The binder covers a patch of the DUF669 domain-containing protein where a partly hydrophobic helix lies beside asparagine-bearing loops and strands rich in charged side chains.

Target sequence: MATLNFDANQVEPTNSLEPIPAGKYVAVITDSEMKPTKAGTGQYLQLTFEIIEGEFKGRLLWVRLNLDNPNETAVQIAQAELSAICRAAGVMIAKDSQELHSLPMMINVRLKRRIDTGEMHNEIRGYSATAPAPASNPAQASTAPWKR

Starting minibinder, 70 residues: GGRPYSREEIREILRVALKYKDLTVAEVRRRMRAQGYSERAVELYWILEEIGIFDEDSAYYKLNAAAKNQ

A model of the two together, with the target as the first chain:
Amino acid sequence: MATLNFDANQVEPTNSLEPIPAGKYVAVITDSEMKPTKAGTGQYLQLTFEIIEGEFKGRLLWVRLNLDNPNETAVQIAQAELSAICRAAGVMIAKDSQELHSLPMMINVRLKRRIDTGEMHNEIRGYSATAPAPASNPAQASTAPWKR
Amino acid sequence: GGRPYSREEIREILRVALKYKDLTVAEVRRRMRAQGYSERAVELYWILEEIGIFDEDSAYYKLNAAAKNQ
């Protein structure tokens, strides 16, 4: 045990927005929210991914899915990505985005440079299952997901 | 849009998006038409703004993945 005379107001916190190294991470979706697009003519589903293992446990990454958009191509892109997420989570029919929460999956994280700022940022490029079908969660082993 | 967008097309339109980053999508599309951009180019601008991509490789990947499923 150590005494701390630390004033957090005097030190800038580690910024969770700093990029993490490219690689594969085990993550869950912890939040989902519909937000308006810049154009104001549509909405996107923002998914918050939280890394749950390893050195970067607790780091957040975001994905934007334009599921309600007048641009047909934007919707098609979003639907393709959502399909990959659903397959990785093992939820092939989802009525609500909350059904995707707290389900472990492997995310393939890349490091990319933004042309508008020149700064590096993380992009999720792929999604896959983490383990043999749904019994990978000890709590789920006693109540297998396919029995729900 | 039936054929995939090239990397060159994407690169040019990302430059347009950067140039006009403080304008509305509607205003940028109007200016692009006034400057002689094709409707294909105006459509690409709209897609990139809606999906929020400012990286050529990422845009190329996402656009080609969507086209493959059609």
């Amino acid at each position: 045990m150590a005494t701390l005379n630390f004033d957090a107001n005097q030190v800038e916190p580690t910024n969770s927005l700093e990029p993490i190294p490219a690689g594969k991470y085990v993550a869950v979706i912890t939040d989902s929210e519909m937000k308006p697009t810049k154009a104001g003519t549509g909405q996107y589903l923002q998914l918050t991914f939280e890394i749950i293992e390893g050195e970067f446990k607790g780091r957040l990454l975001w994905v934007r899915l334009n599921l309600d958009n007048p641009n047909e191509t934007a919707v098609q892109i979003a639907q393709a990505e959502l399909s990959a997420i659903c397959r990785a989570a093992g939820v092939m029919i989802a009525k609500d985005s909350q059904e995707l929460h707290s389900l472990p999956m492997m995310i393939n994280v890349r490091l990319k440079r933004r042309i508008d700022t020149g700064e590096m940022h993380n992009e999720i490029r792929g999604y896959s299952a983490t383990a043999p079908a749904p019994a990978s969660n000890p709590a789920q082993a006693s109540t297998a997901p396919w029995k729900r | 849009g039936g054929r995939p967008y090239s990397r060159e097309e994407i690169r040019e339109i990302l430059r347009v998006a950067l140039k006009y980053k403080d304008l509305t999508v509607a205003e940028v599309r109007r200016r692009m038409r006034a400057q002689g951009y094709s409707e294909r180019a105006v459509e690409l601008y709209w897609i990139l703004e809606e999906i929020g991509i400012f990286d050529e490789d990422s845009a190329y990947y996402k656009l080609n993945a969507a086209a493959k499923n059609q």

Every structure here, and every gain or loss in binding, comes from computation and has not been measured. Each variant mutates the baseline, the best binder so far, and its mutations carry forward only if it improves on that baseline.

Problem: Would E50K/F54Y make the binder better?

Solution: Probably not; it looks far worse. Binder Glu50 hydrogen-bonds to target Asn66 and Asn69, while binder Phe54 rests against target Ile115 and Asp116. The variant cannot be placed reliably. Charge reversal is the harsher change, but either mutation could be responsible.

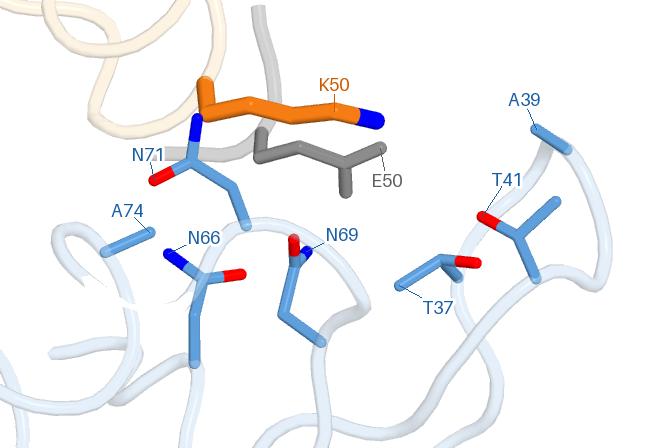
E50K near target Asn66 and Asn69, with the old side chain gray, the new one orange and target residues blue. Throughout, dashed lines are the polar contacts of just the one model drawn; some don't hold up in repeat predictions, and the text doesn't count them.

Problem: Does the L14W/D57Q variant still hold onto the target as well as before?

Solution: No, it is predicted to hold far less well. Neutral glutamine loses binder Asp57's salt bridges to target Lys112 and Arg125, and bulky tryptophan only grazes target Ile115, where leucine packed.

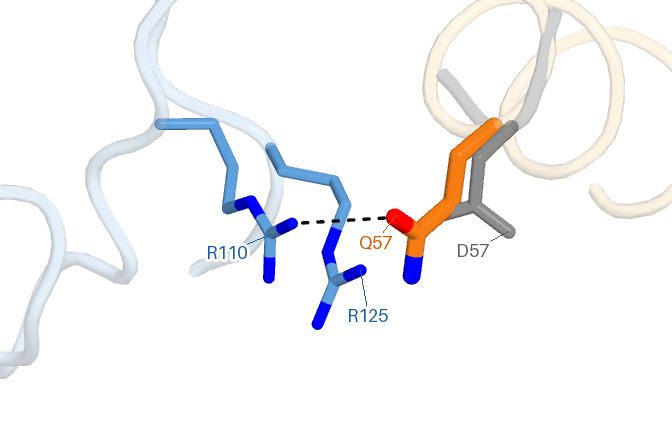
D57Q near target Arg110 and Arg125, with the old binder laid onto the new pose.

Problem: True or false: L23Y/Q70N strengthens binding.

Solution: False; predicted binding is essentially unchanged. Binder position 23 loses a faint contact with target Lys38, and the shorter Asn70 scarcely reaches target Gln76. Both contacts seem dispensable.

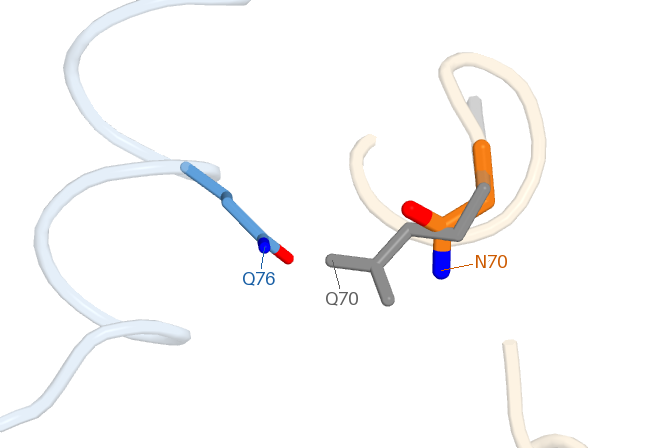
Q70N beside target Gln76.

Problem: Would the E50Y/N69E variant bind more weakly than the baseline, or more strongly?

Solution: Far more weakly, the prediction says, and no trustworthy pose emerges. Binder Asn69 only brushes target Ala80, so suspicion falls on replacing the binder's hydrogen-bonded Glu50 with a large ring.

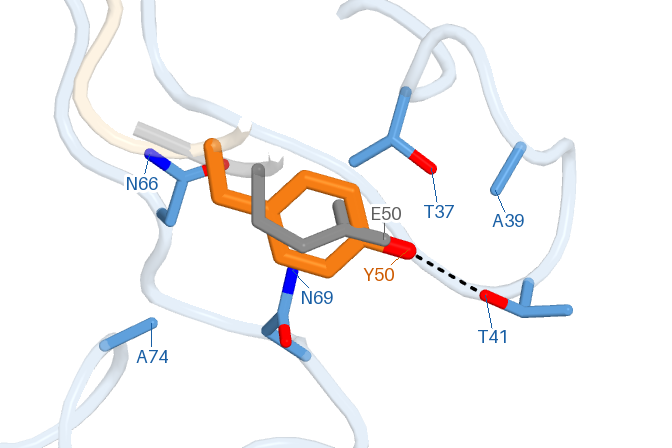
E50Y near target Asn66, Asn69 and Ala74.

Problem: How does Y61F/K62Y compare with the baseline in affinity?

Solution: It is predicted to match closely. Binder Phe61 still lies against target Arg125 without a hydroxyl. Binder Tyr62 stays on target Ile77 and trades the salt bridge with Glu81 for hydrogen bonds to Glu123 and the Ile124 backbone, perhaps an even exchange.

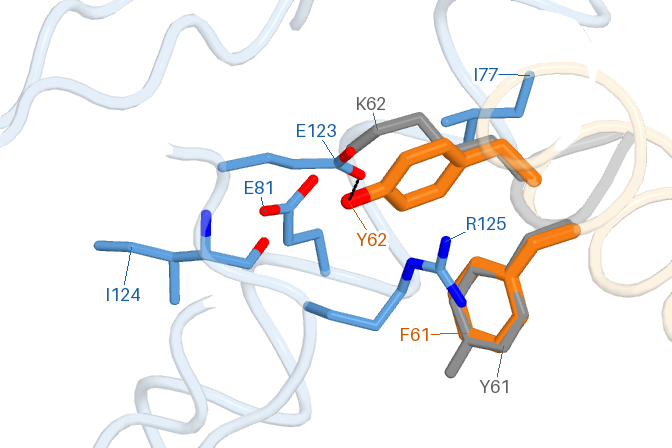
Y61F/K62Y with target Ile77, Glu81, Glu123, Ile124 and Arg125.

Problem: Would G52Q/F54Y make the binder better?

Solution: Probably, yes, and this becomes the baseline. Binder Tyr54 keeps the backbone hydrogen bond to target Ile115 and packs against Arg114 as well as Asp116, charged neighbors that may suit a more polar ring. Binder Gln52 lightly touches target Lys38 and Arg64. Either could supply the gain, but tyrosine's acceptance here points to E50K as the problem in the first variant.

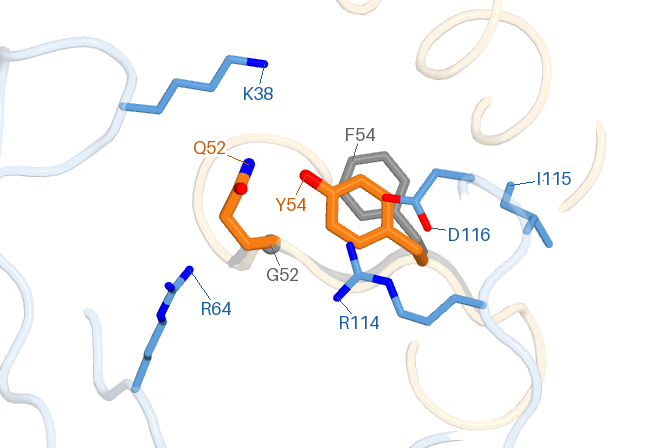
G52Q/F54Y with target Lys38, Arg64, Arg114, Ile115 and Asp116.

Problem: Does V25W/D55L hold on as well as the baseline?

Solution: No, its predicted hold is far weaker, and its pose is uncertain. In the baseline, binder Val25 meets target Ala39, and binder Asp55 meets target Lys112, close to the like-charged Glu123. Leucine would remove that repulsion, but it may suit this polar spot poorly, or tryptophan may be too large.

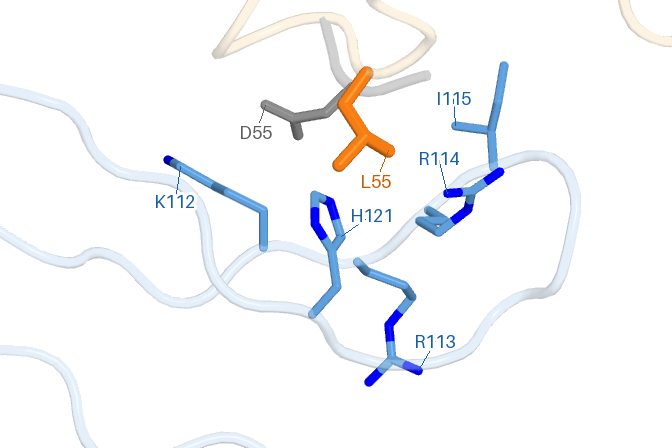
D55L near target Lys112, Arg113 and His121, with the variant laid onto the earlier design's pose.

Problem: True or false: L18V/A66V strengthens binding.

Solution: True, predicted binding improves, and both mutations carry forward. Binder Val18 adds target Ile115 to the existing Asp116 contact. Binder Val66 meets target Gln76 and Ile77 as alanine did, plausibly burying more hydrophobic surface. Binder Ser58 also gains packing against target Glu123.

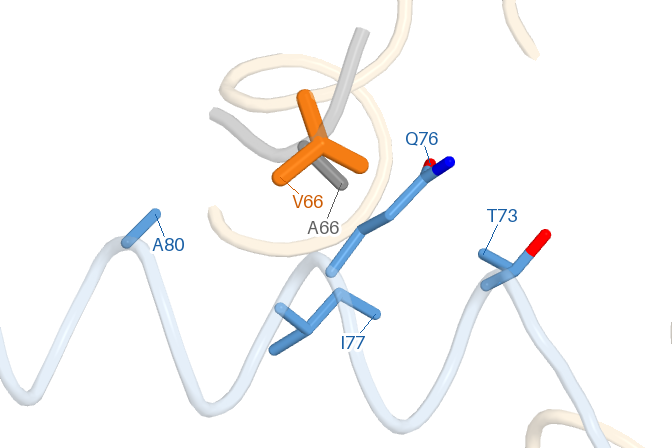
A66V facing target Thr73, Gln76, Ile77 and Ala80.

Problem: Would G2P/N64E bind more weakly than the baseline, or more strongly?

Solution: More strongly, by prediction, so it becomes the baseline. Neither position keeps steady contact with the target before or after, so the contacts do not explain the gain.

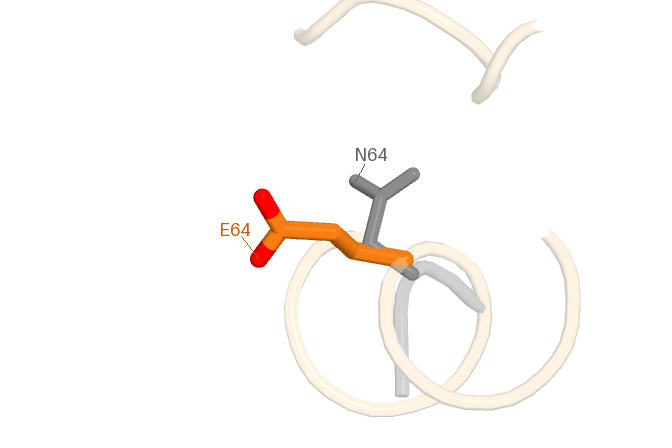
N64E, with no target residue close enough to draw.

Problem: How does E43H/Q52G compare with the baseline in affinity?

Solution: It is predicted to fall short. Histidine loses binder Glu43's hydrogen bond to target Asn71, and glycine gives up the light contacts with target Lys38 and Arg64. A new hydrogen bond from binder Tyr61 to the target's Arg125 backbone apparently cannot compensate.

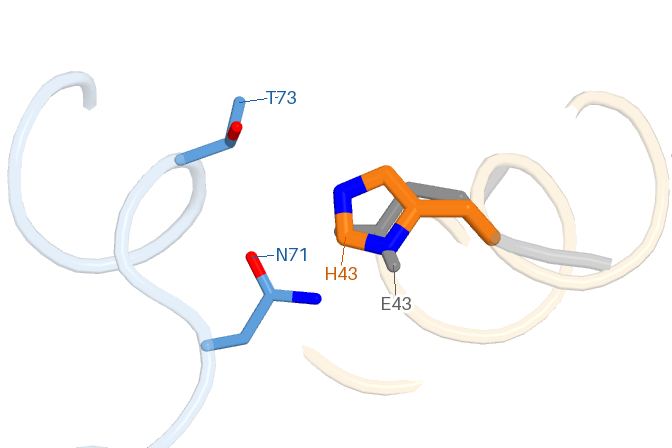
E43H beside target Asn71 and Thr73.

Problem: Would W46R/D57E make the binder better?

Solution: Probably not; it looks far worse. Binder Trp46 covers target Pro70 and Asn71, whereas arginine keeps only Asn71. Binder Glu57 retains the negative charge yet loses the salt bridges to target Lys112 and Arg125, suggesting that length matters too.

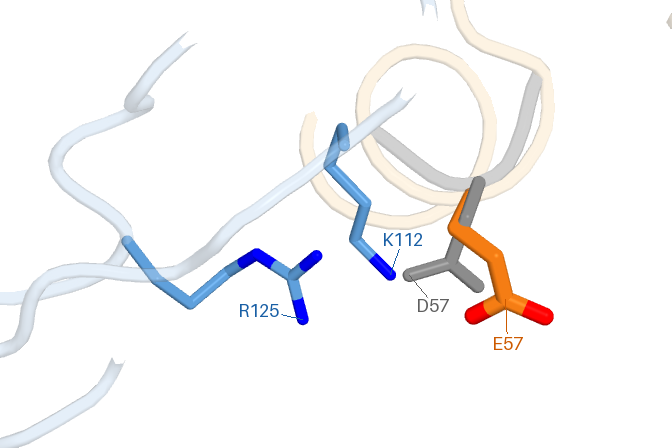
D57E beside target Lys112 and Arg125.

Problem: Does I47V/E49D still hold onto the target as well as before?

Solution: Yes, about as well in the prediction. Although shorter, binder Val47 still meets target Thr73, and binder Asp49 still pairs with target Lys38.

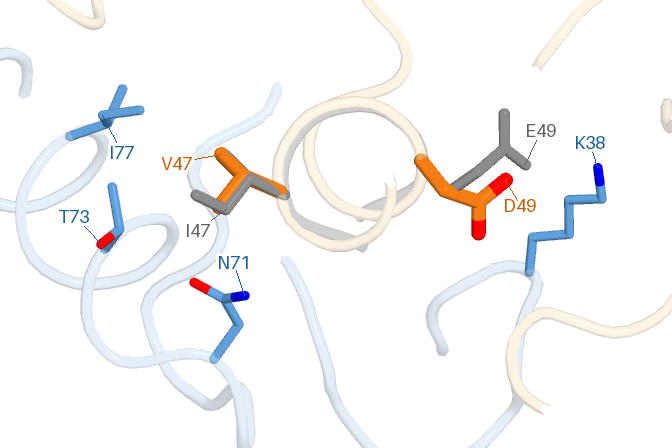
I47V/E49D with target Lys38, Asn71, Thr73 and Ile77.

Problem: True or false: K21L/D55N strengthens binding.

Solution: False; computed binding is essentially unchanged. Binder Leu21 trades a backbone hydrogen bond to target Lys38 for packing against Asp116. Binder Asn55 removes the repulsion with target Glu123 and hydrogen-bonds to the Arg113 backbone. Packing lost at binder Asp57 and Ser58 may offset these gains.

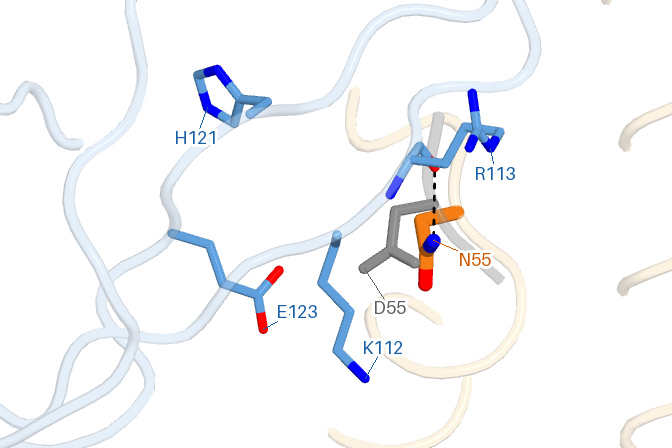
D55N among target Lys112, Arg113, His121 and Glu123.

Problem: Would E50R/V66M bind more weakly than the baseline, or more strongly?

Solution: Far more weakly, as modelled. Binder Met66 keeps valine's partners. Binder Arg50 reaches target Ala74 but loses the hydrogen bond to target Asn69, and binder Glu49 loses its salt bridge with target Lys38. Position 50 is the likelier cause.

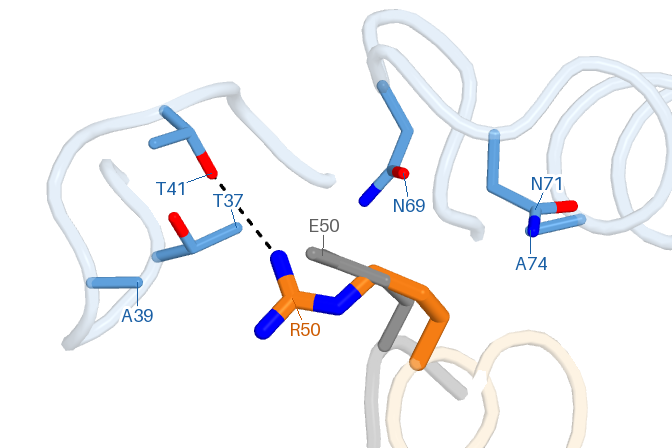
E50R near target Asn69, Asn71 and Ala74.

Problem: How does V18I/E50D compare with the baseline in affinity?

Solution: It is expected to fall far short. Binder Ile18 keeps valine's contacts. Binder Asp50 still bonds to target Asn66 and Asn69 and adds contacts with Thr37 and Ala39, but binder Ile51 leaves target Ala74 and Ile77. The shorter acid may shift the binder, gaining polar contacts at the cost of hydrophobic packing.

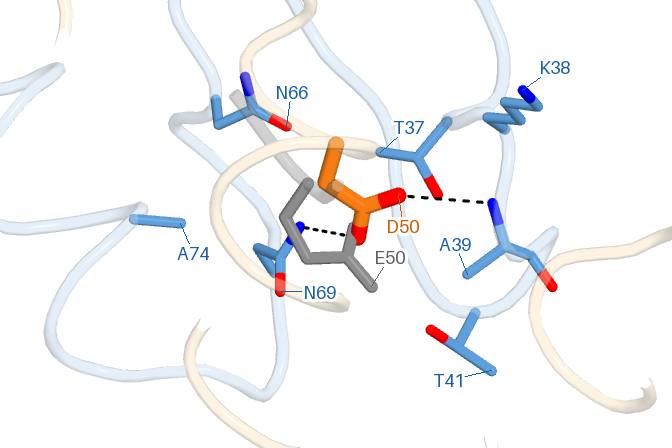
E50D among target Thr37, Ala39, Asn66 and Asn69.

Problem: Would I47R/Y54Q make the binder better?

Solution: Probably not; it looks far worse, with no dependable pose to inspect. A long, charged arginine may fit badly where isoleucine met target Thr73, and glutamine removes the ring that lay against target Arg114 and Asp116.

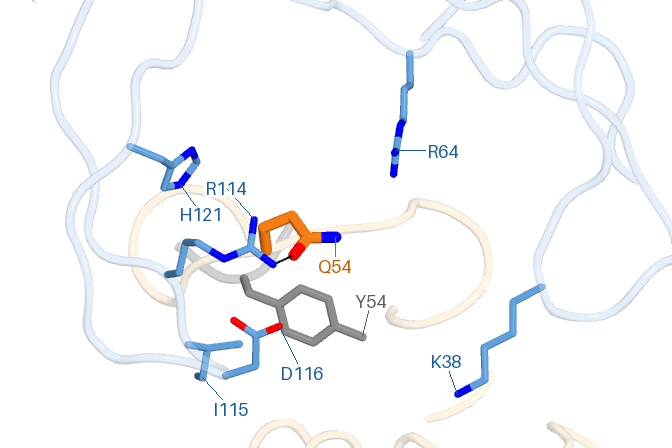
Y54Q near target Arg114, Ile115 and Asp116.

Problem: Does I51L/K62V hold on as well as the baseline?

Solution: No, it is predicted to hold less well. Both new side chains still touch target Ile77, but binder Leu51 loses target Ala74, and binder Val62 cannot form the salt bridge to target Glu81. Binder Ser58, Leu63 and Val66 lose packing too, suggesting a wider loosening.

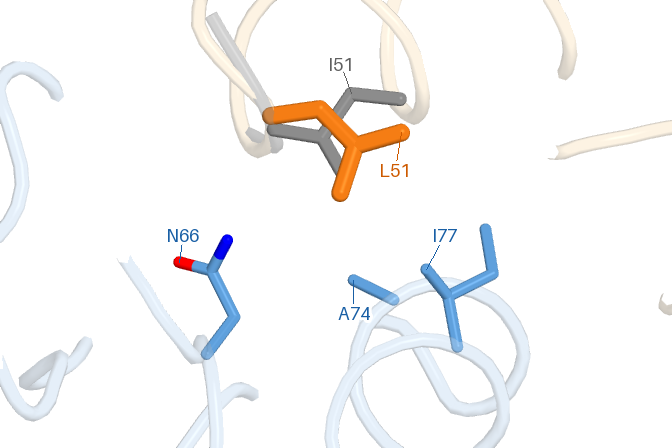
I51L near target Asn66, Ala74 and Ile77.

The best design carries G2P/L18V/G52Q/F54Y/N64E/A66V and is predicted to bind far better than the start.

Final sequence: GPRPYSREEIREILRVAVKYKDLTVAEVRRRMRAQGYSERAVELYWILEEIQIYDEDSAYYKLEAVAKNQ

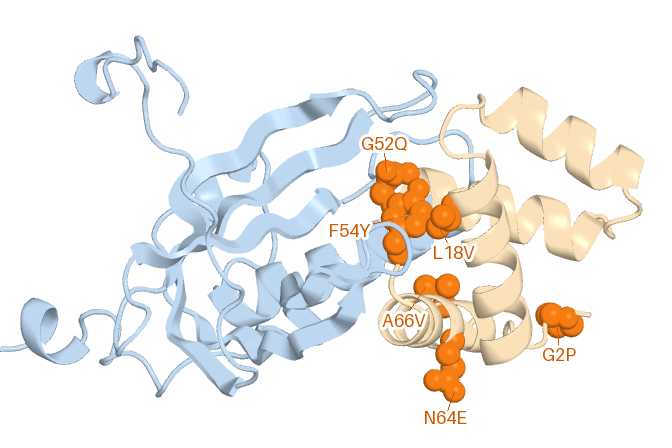
The final complex, with the target pale blue, the binder pale orange and side chains that differ from the start as orange spheres.

What does this target want? Mutations come in pairs here, so preferences at single positions are inferences. The predictions favor glutamate at binder position 50, facing target Asn66 and Asn69, and aspartate at 57, facing target Lys112 and Arg125. Every variant replacing either fares far worse, even with the other acid. They also favor binder rings, with Trp46 over target Pro70 and Tyr54 along target Arg114 to Asp116. Compact hydrophobic side chains complete the fit, with binder Val18 on target Ile115 and binder Ile51 and Val66 on target Ile77.

There appears to be more freedom at binder positions 47 (isoleucine or valine), 49 (either acid), 55 (aspartate or asparagine), 61 (tyrosine or phenylalanine) and 62 (lysine or tyrosine, which both pack and make polar contacts). The predictions discourage positive charge at binder positions 46, 47 and 50, giving up binder Glu43's hydrogen bond, and loosening the packing against the target's helix.